Researcher: The target is an Actinomycetes lasso peptide biosynthesis chaperone of the PqqD family.

Target sequence: MTVRLPEHVTLVPVPGSEEGDRPAAVLLDGRTGDYWQLNATAHLVLSALLDGASSGEAARALVDAHPEAAGRAQADVDEIVAGLTTAGLIE

Starting nanobody, numbered sequentially rather than by an antibody scheme: EVQLQASGGGLVQPGGSLRLSCAASGIILSDLDVSWYRQAPGKQREVVATIFITGRTEYQDSVEGRFTISRDMAKNTVYLQMNSLKPEDTAVYFCNAGNEFIQHKDYWGQGTQVTVSS

Predicted complex (target, then binder):
Amino acid sequence: MTVRLPEHVTLVPVPGSEEGDRPAAVLLDGRTGDYWQLNATAHLVLSALLDGASSGEAARALVDAHPEAAGRAQADVDEIVAGLTTAGLIE
Amino acid sequence: EVQLQASGGGLVQPGGSLRLSCAASGIILSDLDVSWYRQAPGKQREVVATIFITGRTEYQDSVEGRFTISRDMAKNTVYLQMNSLKPEDTAVYFCNAGNEFIQHKDYWGQGTQVTVSS
Repeated sequence: MTVRLPEHVTLVPVPGSEEGDRPAAVLLDGRTGDYWQLNATAHLVLSALLDGASSGEAARALVDAHPEAAGRAQADVDEIVAGLTTAGLIE
Repeated sequence: EVQLQASGGGLVQPGGSLRLSCAASGIILSDLDVSWYRQAPGKQREVVATIFITGRTEYQDSVEGRFTISRDMAKNTVYLQMNSLKPEDTAVYFCNAGNEFIQHKDYWGQGTQVTVSS
């Protein structure tokens, strides 16, 4: 129900991601130094979930920000959650 | 070490079928999105089919209904079943394991040649 980052994982927003060629955020594993780059969609979805949104609420937030995503929004949320979970980046 | 091995290409007549395989060691393919790409001579590499971590699939319009991507988790292998092959399907086919939304490391297999010719 509640999504949170593991103690060793830090979310770092990337300023200026509106310029198009930078990730919107980075997840850093503080134990290994490994990192993952989030695109704008993944960052929006993860931020919503960390603020307590449900999967469906995150999908609605994605559609609100990007109306063209309406047909894919819930599937994209599901893929993002699965990818983050499988990588051990959320719990 | 991570290895992806694409195989199953060959020469086939129009209307024929081939099944490509992408077998992996060193990673678990069901933990990643797996895509088949193709590149014809003089053209840019293009995505043909994707199977996502959730099991959902997507296809390029030109192959939908003819190609089927699937996976066998026990064998750590992803397949591309290609039916009703056309000369325009002639290309080198590559498999890729990665994630569209969460970029870390992408893994690519060596290509396998598919030739559709009479």

Modeller: All structures and binding effects here are computed estimates, which only experiments could confirm.

Researcher: What does H104M do in the nanobody's CDR3?

Modeller: The predicted effect is negative, so the starting design stays the baseline. His104 hydrogen-bonds to the target's Asp34 and lies against both that residue and Trp36, on a strand. With methionine, no reliable binding pose emerges. It cannot donate that hydrogen bond, which may explain the loss.

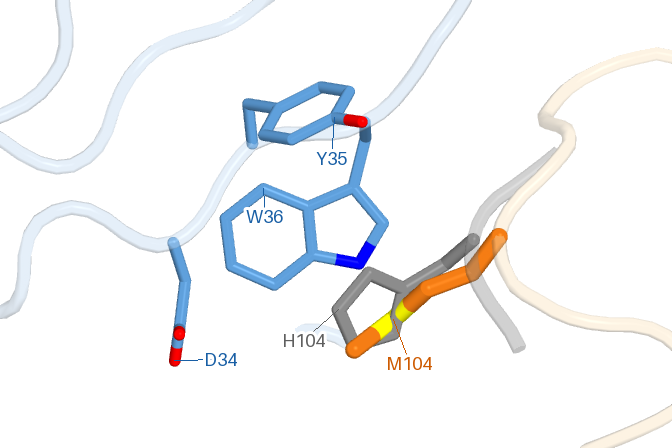
H104M near the target's Asp34 and Trp36, with the old side chain gray, the new one orange and target residues blue. These views use one predicted model apiece and draw its polar contacts as dashes; a bond that most other predictions lack is treated as absent in the text.

Researcher: And I102L, in the same loop?

Modeller: It scores level with the baseline and is not kept. Ile102 nestles among the target's Trp36, Leu38, Ile80, Gly83 and Leu84, a hydrophobic patch between strand and helix. Leucine reaches all but Ile80, while the nanobody's His104 loses touch with target Asp34. The patch apparently accepts either shape.

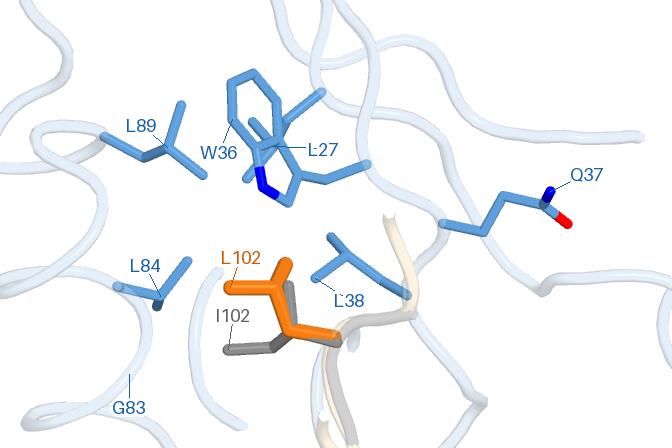
I102L with the target's Trp36, Leu38, Gly83 and Leu84.

Researcher: How does F52I fare in CDR2?

Modeller: It is computed to be unfavorable. Phe52 rests against Glu79 on the target's helix, which isoleucine only grazes. The nanobody's Thr54 also loses its contacts with target Asp78 and Glu79, and new CDR3 contacts do not compensate. The broad ring may help seat CDR2 on the helix.

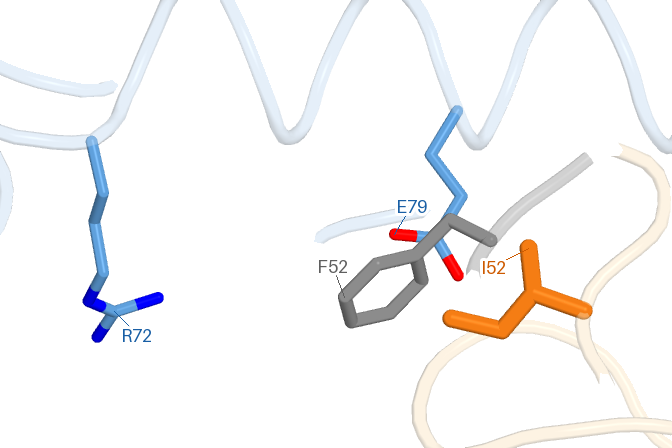
F52I beside the target's Arg72 and Glu79.

Researcher: What about Q103D in CDR3?

Modeller: That is a predicted gain, and it becomes the baseline. Both glutamine and aspartate make a backbone-to-backbone hydrogen bond with Gln37 on the target's strand, so the contacts do not explain the improvement. The shorter, charged side chain might influence the loop's shape.

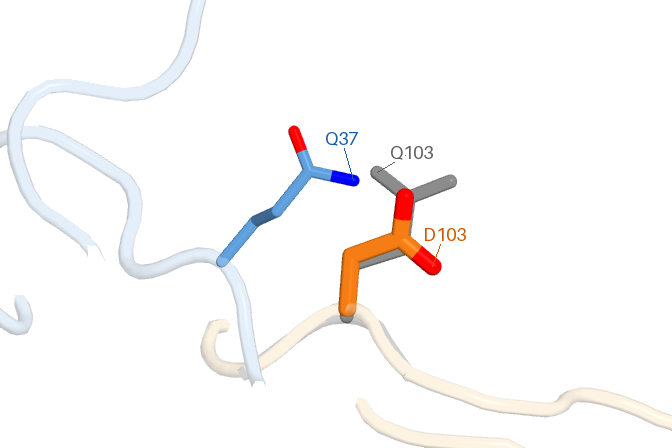
Q103D next to the target's Gln37.

Researcher: With that carried forward, what does T54D do in CDR2?

Modeller: It scores below the baseline. Thr54 sits against the target's Asp78 and Glu79 and hydrogen-bonds to Glu79. Aspartate holds no lasting contact, and the nanobody's Asp31, Phe52 and Ile53 lose their helix contacts too. A likely cause is replacing a hydroxyl donor with a negative charge beside two acids.

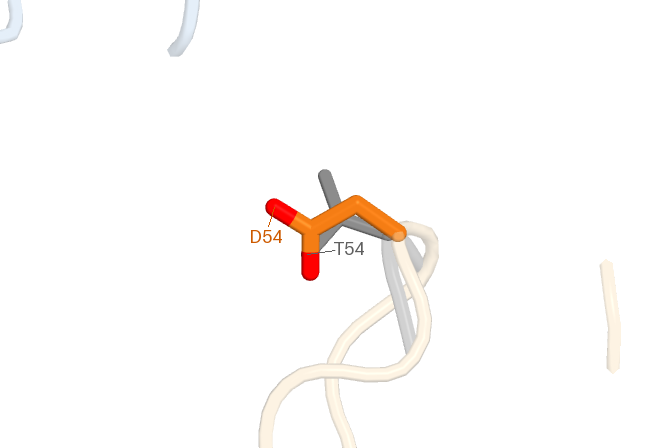
T54D, with the old binder laid onto the new pose and no target residue near enough to draw.

Researcher: What happens with D31L in CDR1?

Modeller: The predicted loss is large. Asp31 leans on Thr86 of the target's helix, whereas the leucine candidate has no dependable pose. Although the two side chains are similar in size, a hydrophobic one seems a poor substitute here.

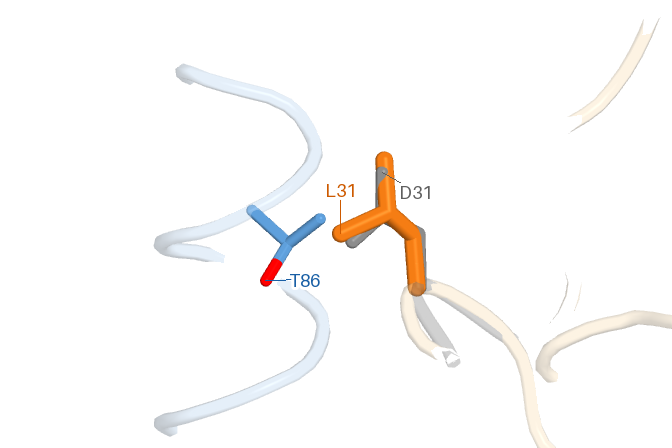
D31L near the target's Thr86, with the variant laid onto the earlier pose.

Researcher: And D31A at the same position?

Modeller: Its predicted effect is negative, though less so than leucine's. Alanine only brushes the target's Thr86. Taken together, the two candidates suggest that aspartate's polarity matters along with its reach.

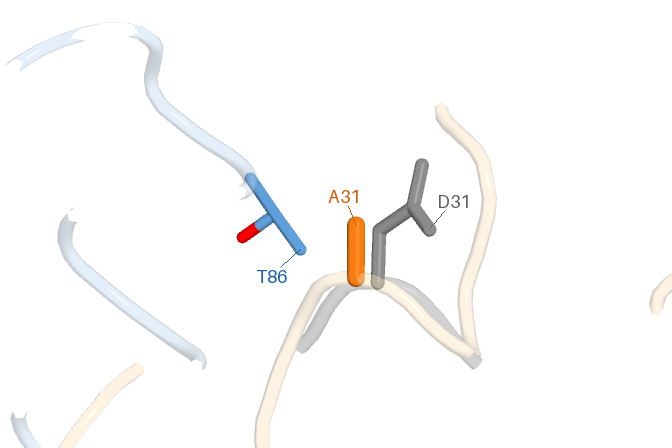
D31A beside the target's Thr86.

Researcher: How does D31G/R56N/E58Q compare, across CDR1 and CDR2?

Modeller: The combination is computed to be unfavorable. Gly31 gives up the target's Thr86 and just skims Ala82. Arg56 and Glu58 form salt bridges with target Glu79 and Arg72, respectively, but their neutral replacements make no stable contact. Losing those charge pairs is a plausible cause, though no single edit can be blamed.

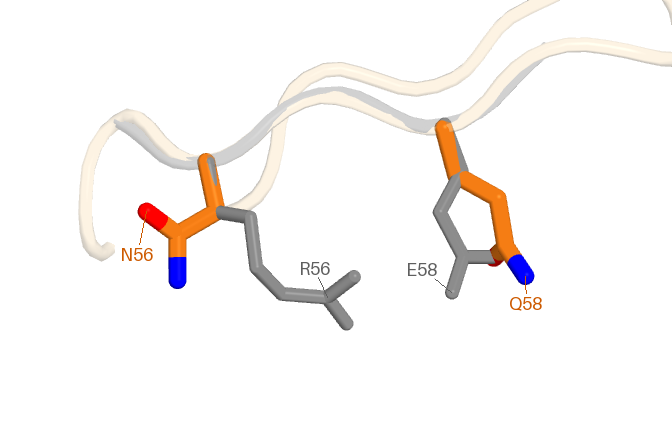
R56N/E58Q, with the old binder laid onto the new pose and no target residue near enough to draw.

Researcher: What about I53L/T54I/F101Y, in CDR2 and CDR3?

Modeller: It scores far below the baseline, without a trustworthy pose. In the baseline, Ile53 touches the target's Ala82, Thr54 hydrogen-bonds to Glu79, and Phe101 lies against Asn39, Thr41, Asp76 and Ile80. The edits reshape one side chain, remove a hydroxyl from the second and add one to the third. Their effects cannot be separated.

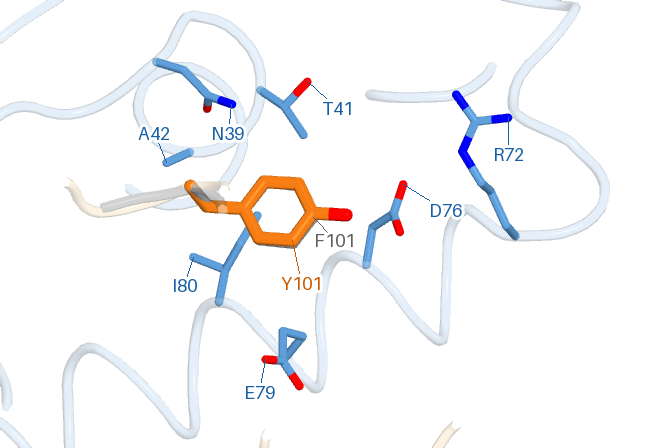
F101Y among the target's Asn39, Thr41, Asp76 and Ile80.

Researcher: What does I102Q do in CDR3?

Modeller: The predicted effect is positive, making Q103D/I102Q the baseline. Of isoleucine's hydrophobic partners on the target, glutamine keeps only Trp36. The loop rearranges, however: the nanobody's Phe101 moves onto target Trp36, Leu38, Gly83, Leu84 and Leu89. The nanobody's Glu100 trades its salt bridge with target Arg72 for a backbone hydrogen bond with Asn39 and contact with Ile80. The gain may come from phenylalanine taking over the hydrophobic patch.

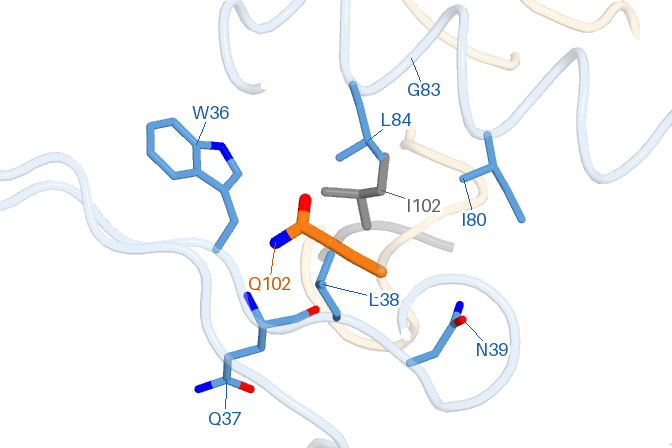
I102Q with the target's Trp36, Leu38, Gly83 and Leu84.

Researcher: On that baseline, how does F101H fare?

Modeller: It is computed to be strongly unfavorable, and no convincing pose remains. Phe101 now covers the target's hydrophobic patch while its backbone bonds to Asn39. With histidine there and glutamine at 102, both nanobody positions are polar, probably leaving nothing suited to covering the patch.

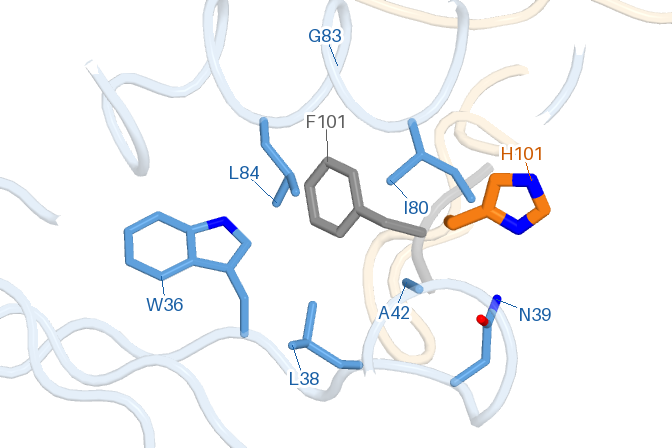
F101H near the target's Trp36, Leu38 and Leu84, with the variant laid onto the earlier pose.

Researcher: And L32Y/F52K/F101H, spanning all three CDRs?

Modeller: A large predicted loss, again with the pose unresolved. Leu32 has no regular target contact to lose, while F52K removes the ring resting on target Glu79. Lysine could in principle pair with that acid, but neither it nor Tyr32 rescues a loop carrying His101 and Gln102.

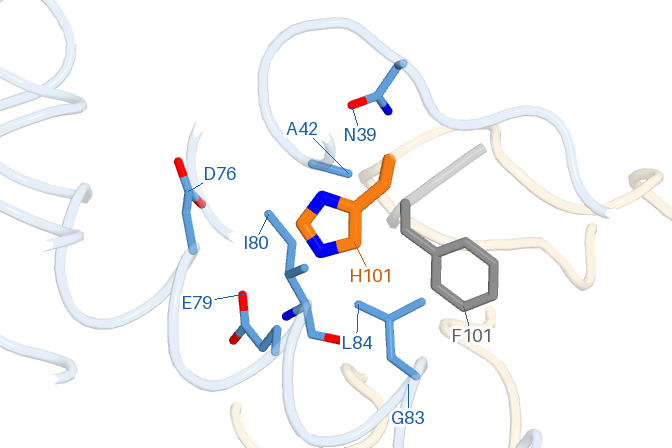
F101H near the target's Asn39, Ile80 and Leu84, with the variant laid onto the earlier pose.

Researcher: What about F101M?

Modeller: It scores far below the baseline, and its placement on the target is uncertain. Methionine is hydrophobic but flexible, and lacks a flat ring. In this loop arrangement, the patch around the target's Trp36 and Leu84 seems to need phenylalanine's shape as well as its nonpolar character.

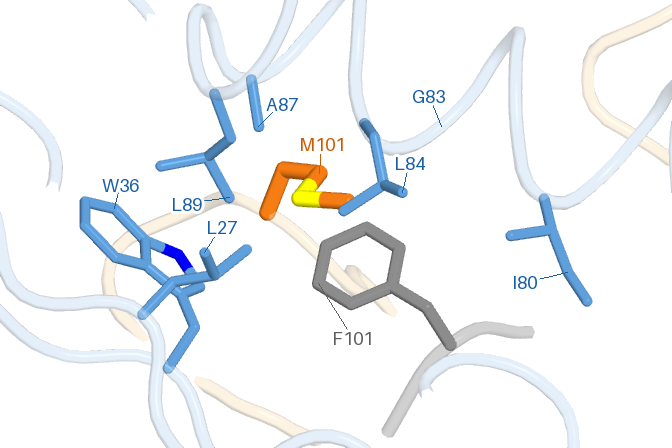
F101M near the target's Trp36, Gly83, Leu84 and Leu89, with the variant laid onto the earlier pose.

Researcher: What does R56Q do in CDR2?

Modeller: The predicted effect is strongly negative. Arg56 lies along the target's Ala75 and forms a salt bridge with Glu79, while the glutamine candidate finds no reliable pose. This lone edit suggests that a long, positive side chain matters against the acidic helix, consistent with the earlier combination containing R56N.

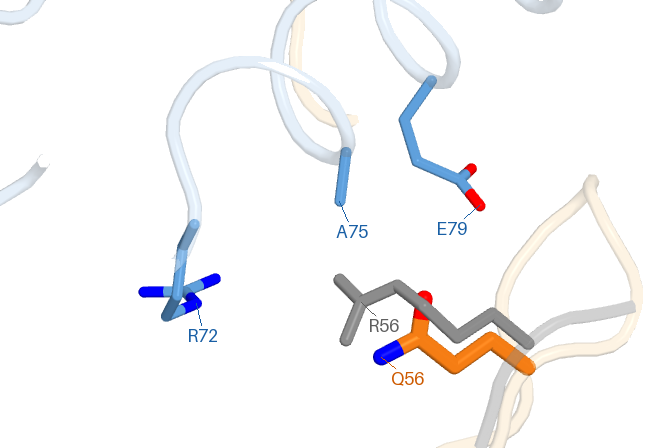
R56Q with the target's Arg72, Ala75 and Glu79.

Researcher: How about I53V/F101Y/D103Q?

Modeller: That is a large predicted loss, with no credible pose. Valine shortens a side chain that touches the target's Glu79 and Ala82, tyrosine adds a hydroxyl to the ring on the hydrophobic patch, and glutamine replaces an aspartate that only grazes target Asn39. Any of them could contribute.

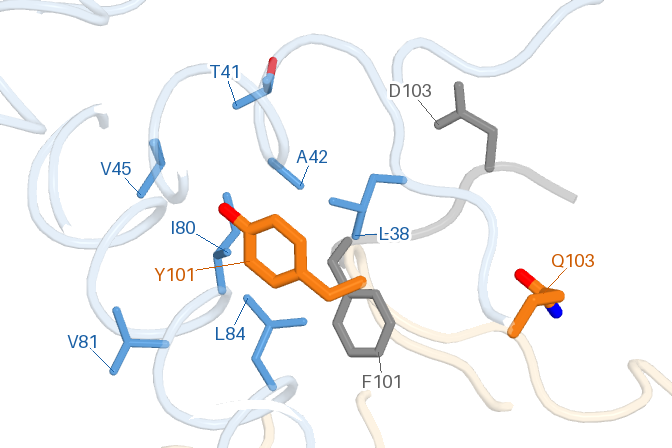
F101Y/D103Q near the target's Leu38, Ile80 and Leu84, with the variant laid onto the earlier pose.

Researcher: And D103Q by itself?

Modeller: It is computed to be very unfavorable. Aspartate's faint contact with the target's Asn39 gives way to equally faint ones with Tyr35 and Trp36, which hardly explains the size of the loss. Still, the predictions now prefer aspartate to glutamine in two different backgrounds.

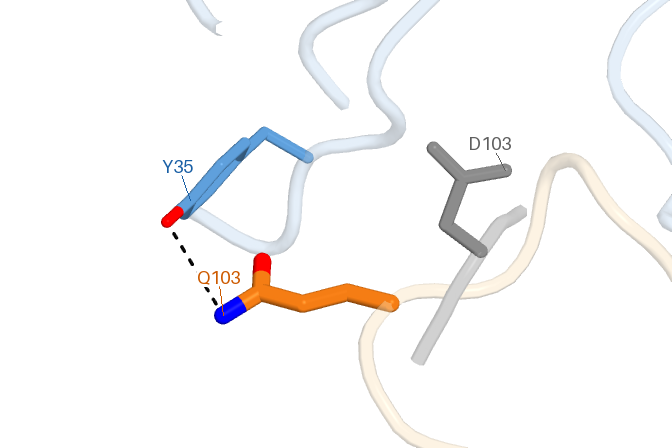
D103Q near the target's Tyr35, with the old binder laid onto the new pose.

Researcher: What does L32Y/F101H/Q102I give?

Modeller: It scores far above the baseline and replaces it. Ile102 returns to the target's Trp36, Leu38, Gly83 and Leu84. His101 sits against target Asn39, Thr41 and Ile80, keeps the backbone bond to Asn39, and also hydrogen-bonds to Asn39 and Asp76. The nanobody's Glu100 regains its salt bridge with target Arg72, and His104 its hydrogen bond to Asp34. Tyr32 makes no consistent target contact.

Histidine scores poorly in both candidates with Gln102, so it plausibly needs isoleucine to cover the patch, freeing it for a more polar site. The three edits arrive together, though, and their individual shares are unknown.

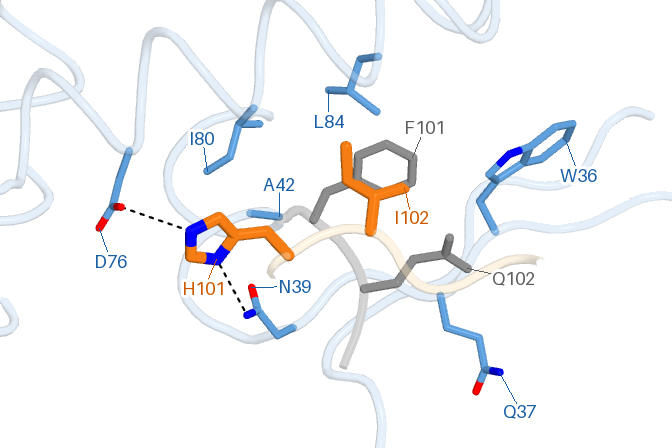
F101H/Q102I with the target's Trp36, Asn39, Asp76, Ile80 and Leu84.

Researcher: Which design comes out best overall?

Modeller: That last candidate, which differs from the start by L32Y/F101H/Q103D. It scores far above the starting nanobody, and its interface is predicted with confidence.

Final sequence: EVQLQASGGGLVQPGGSLRLSCAASGIILSDYDVSWYRQAPGKQREVVATIFITGRTEYQDSVEGRFTISRDMAKNTVYLQMNSLKPEDTAVYFCNAGNEHIDHKDYWGQGTQVTVSS

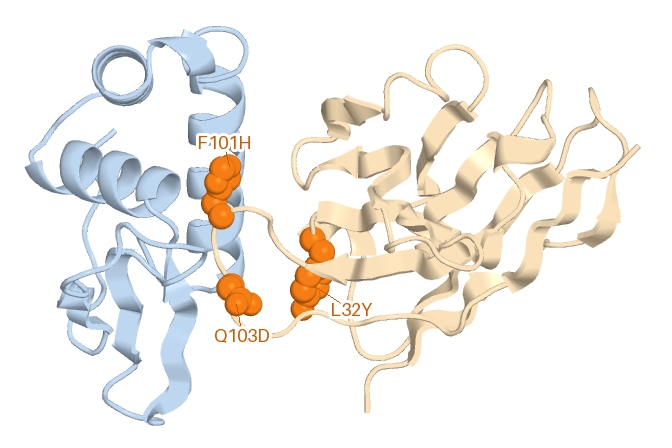
The final complex, with the target pale blue, the binder pale orange and side chains that differ from the start as orange spheres.

Researcher: What does this target want from a binder?

Modeller: The predictions favor a hydrophobic side chain on the target's Trp36, Leu38, Gly83 and Leu84, supplied best by Ile102 with His101 alongside, hydrogen-bonding to target Asn39 and Asp76. Along the target's strand, they favor Asp103, whose backbone pairs with Gln37, and a donor such as His104 for Asp34.

Against the target's helix, they favor the nanobody's aromatic Phe52, hydroxyl-bearing Thr54 and positive Arg56 around Glu79, with Ile53 on Ala82 and polar Asp31 on Thr86. The nanobody's Glu100 adds a charge pair with target Arg72.

They argue against an acid at nanobody position 54, a neutral residue at 56, leucine or alanine at 31, glutamine at 103, and polar residues at both 101 and 102. Those two positions are best chosen together, since the identity of one appears to decide where the other sits.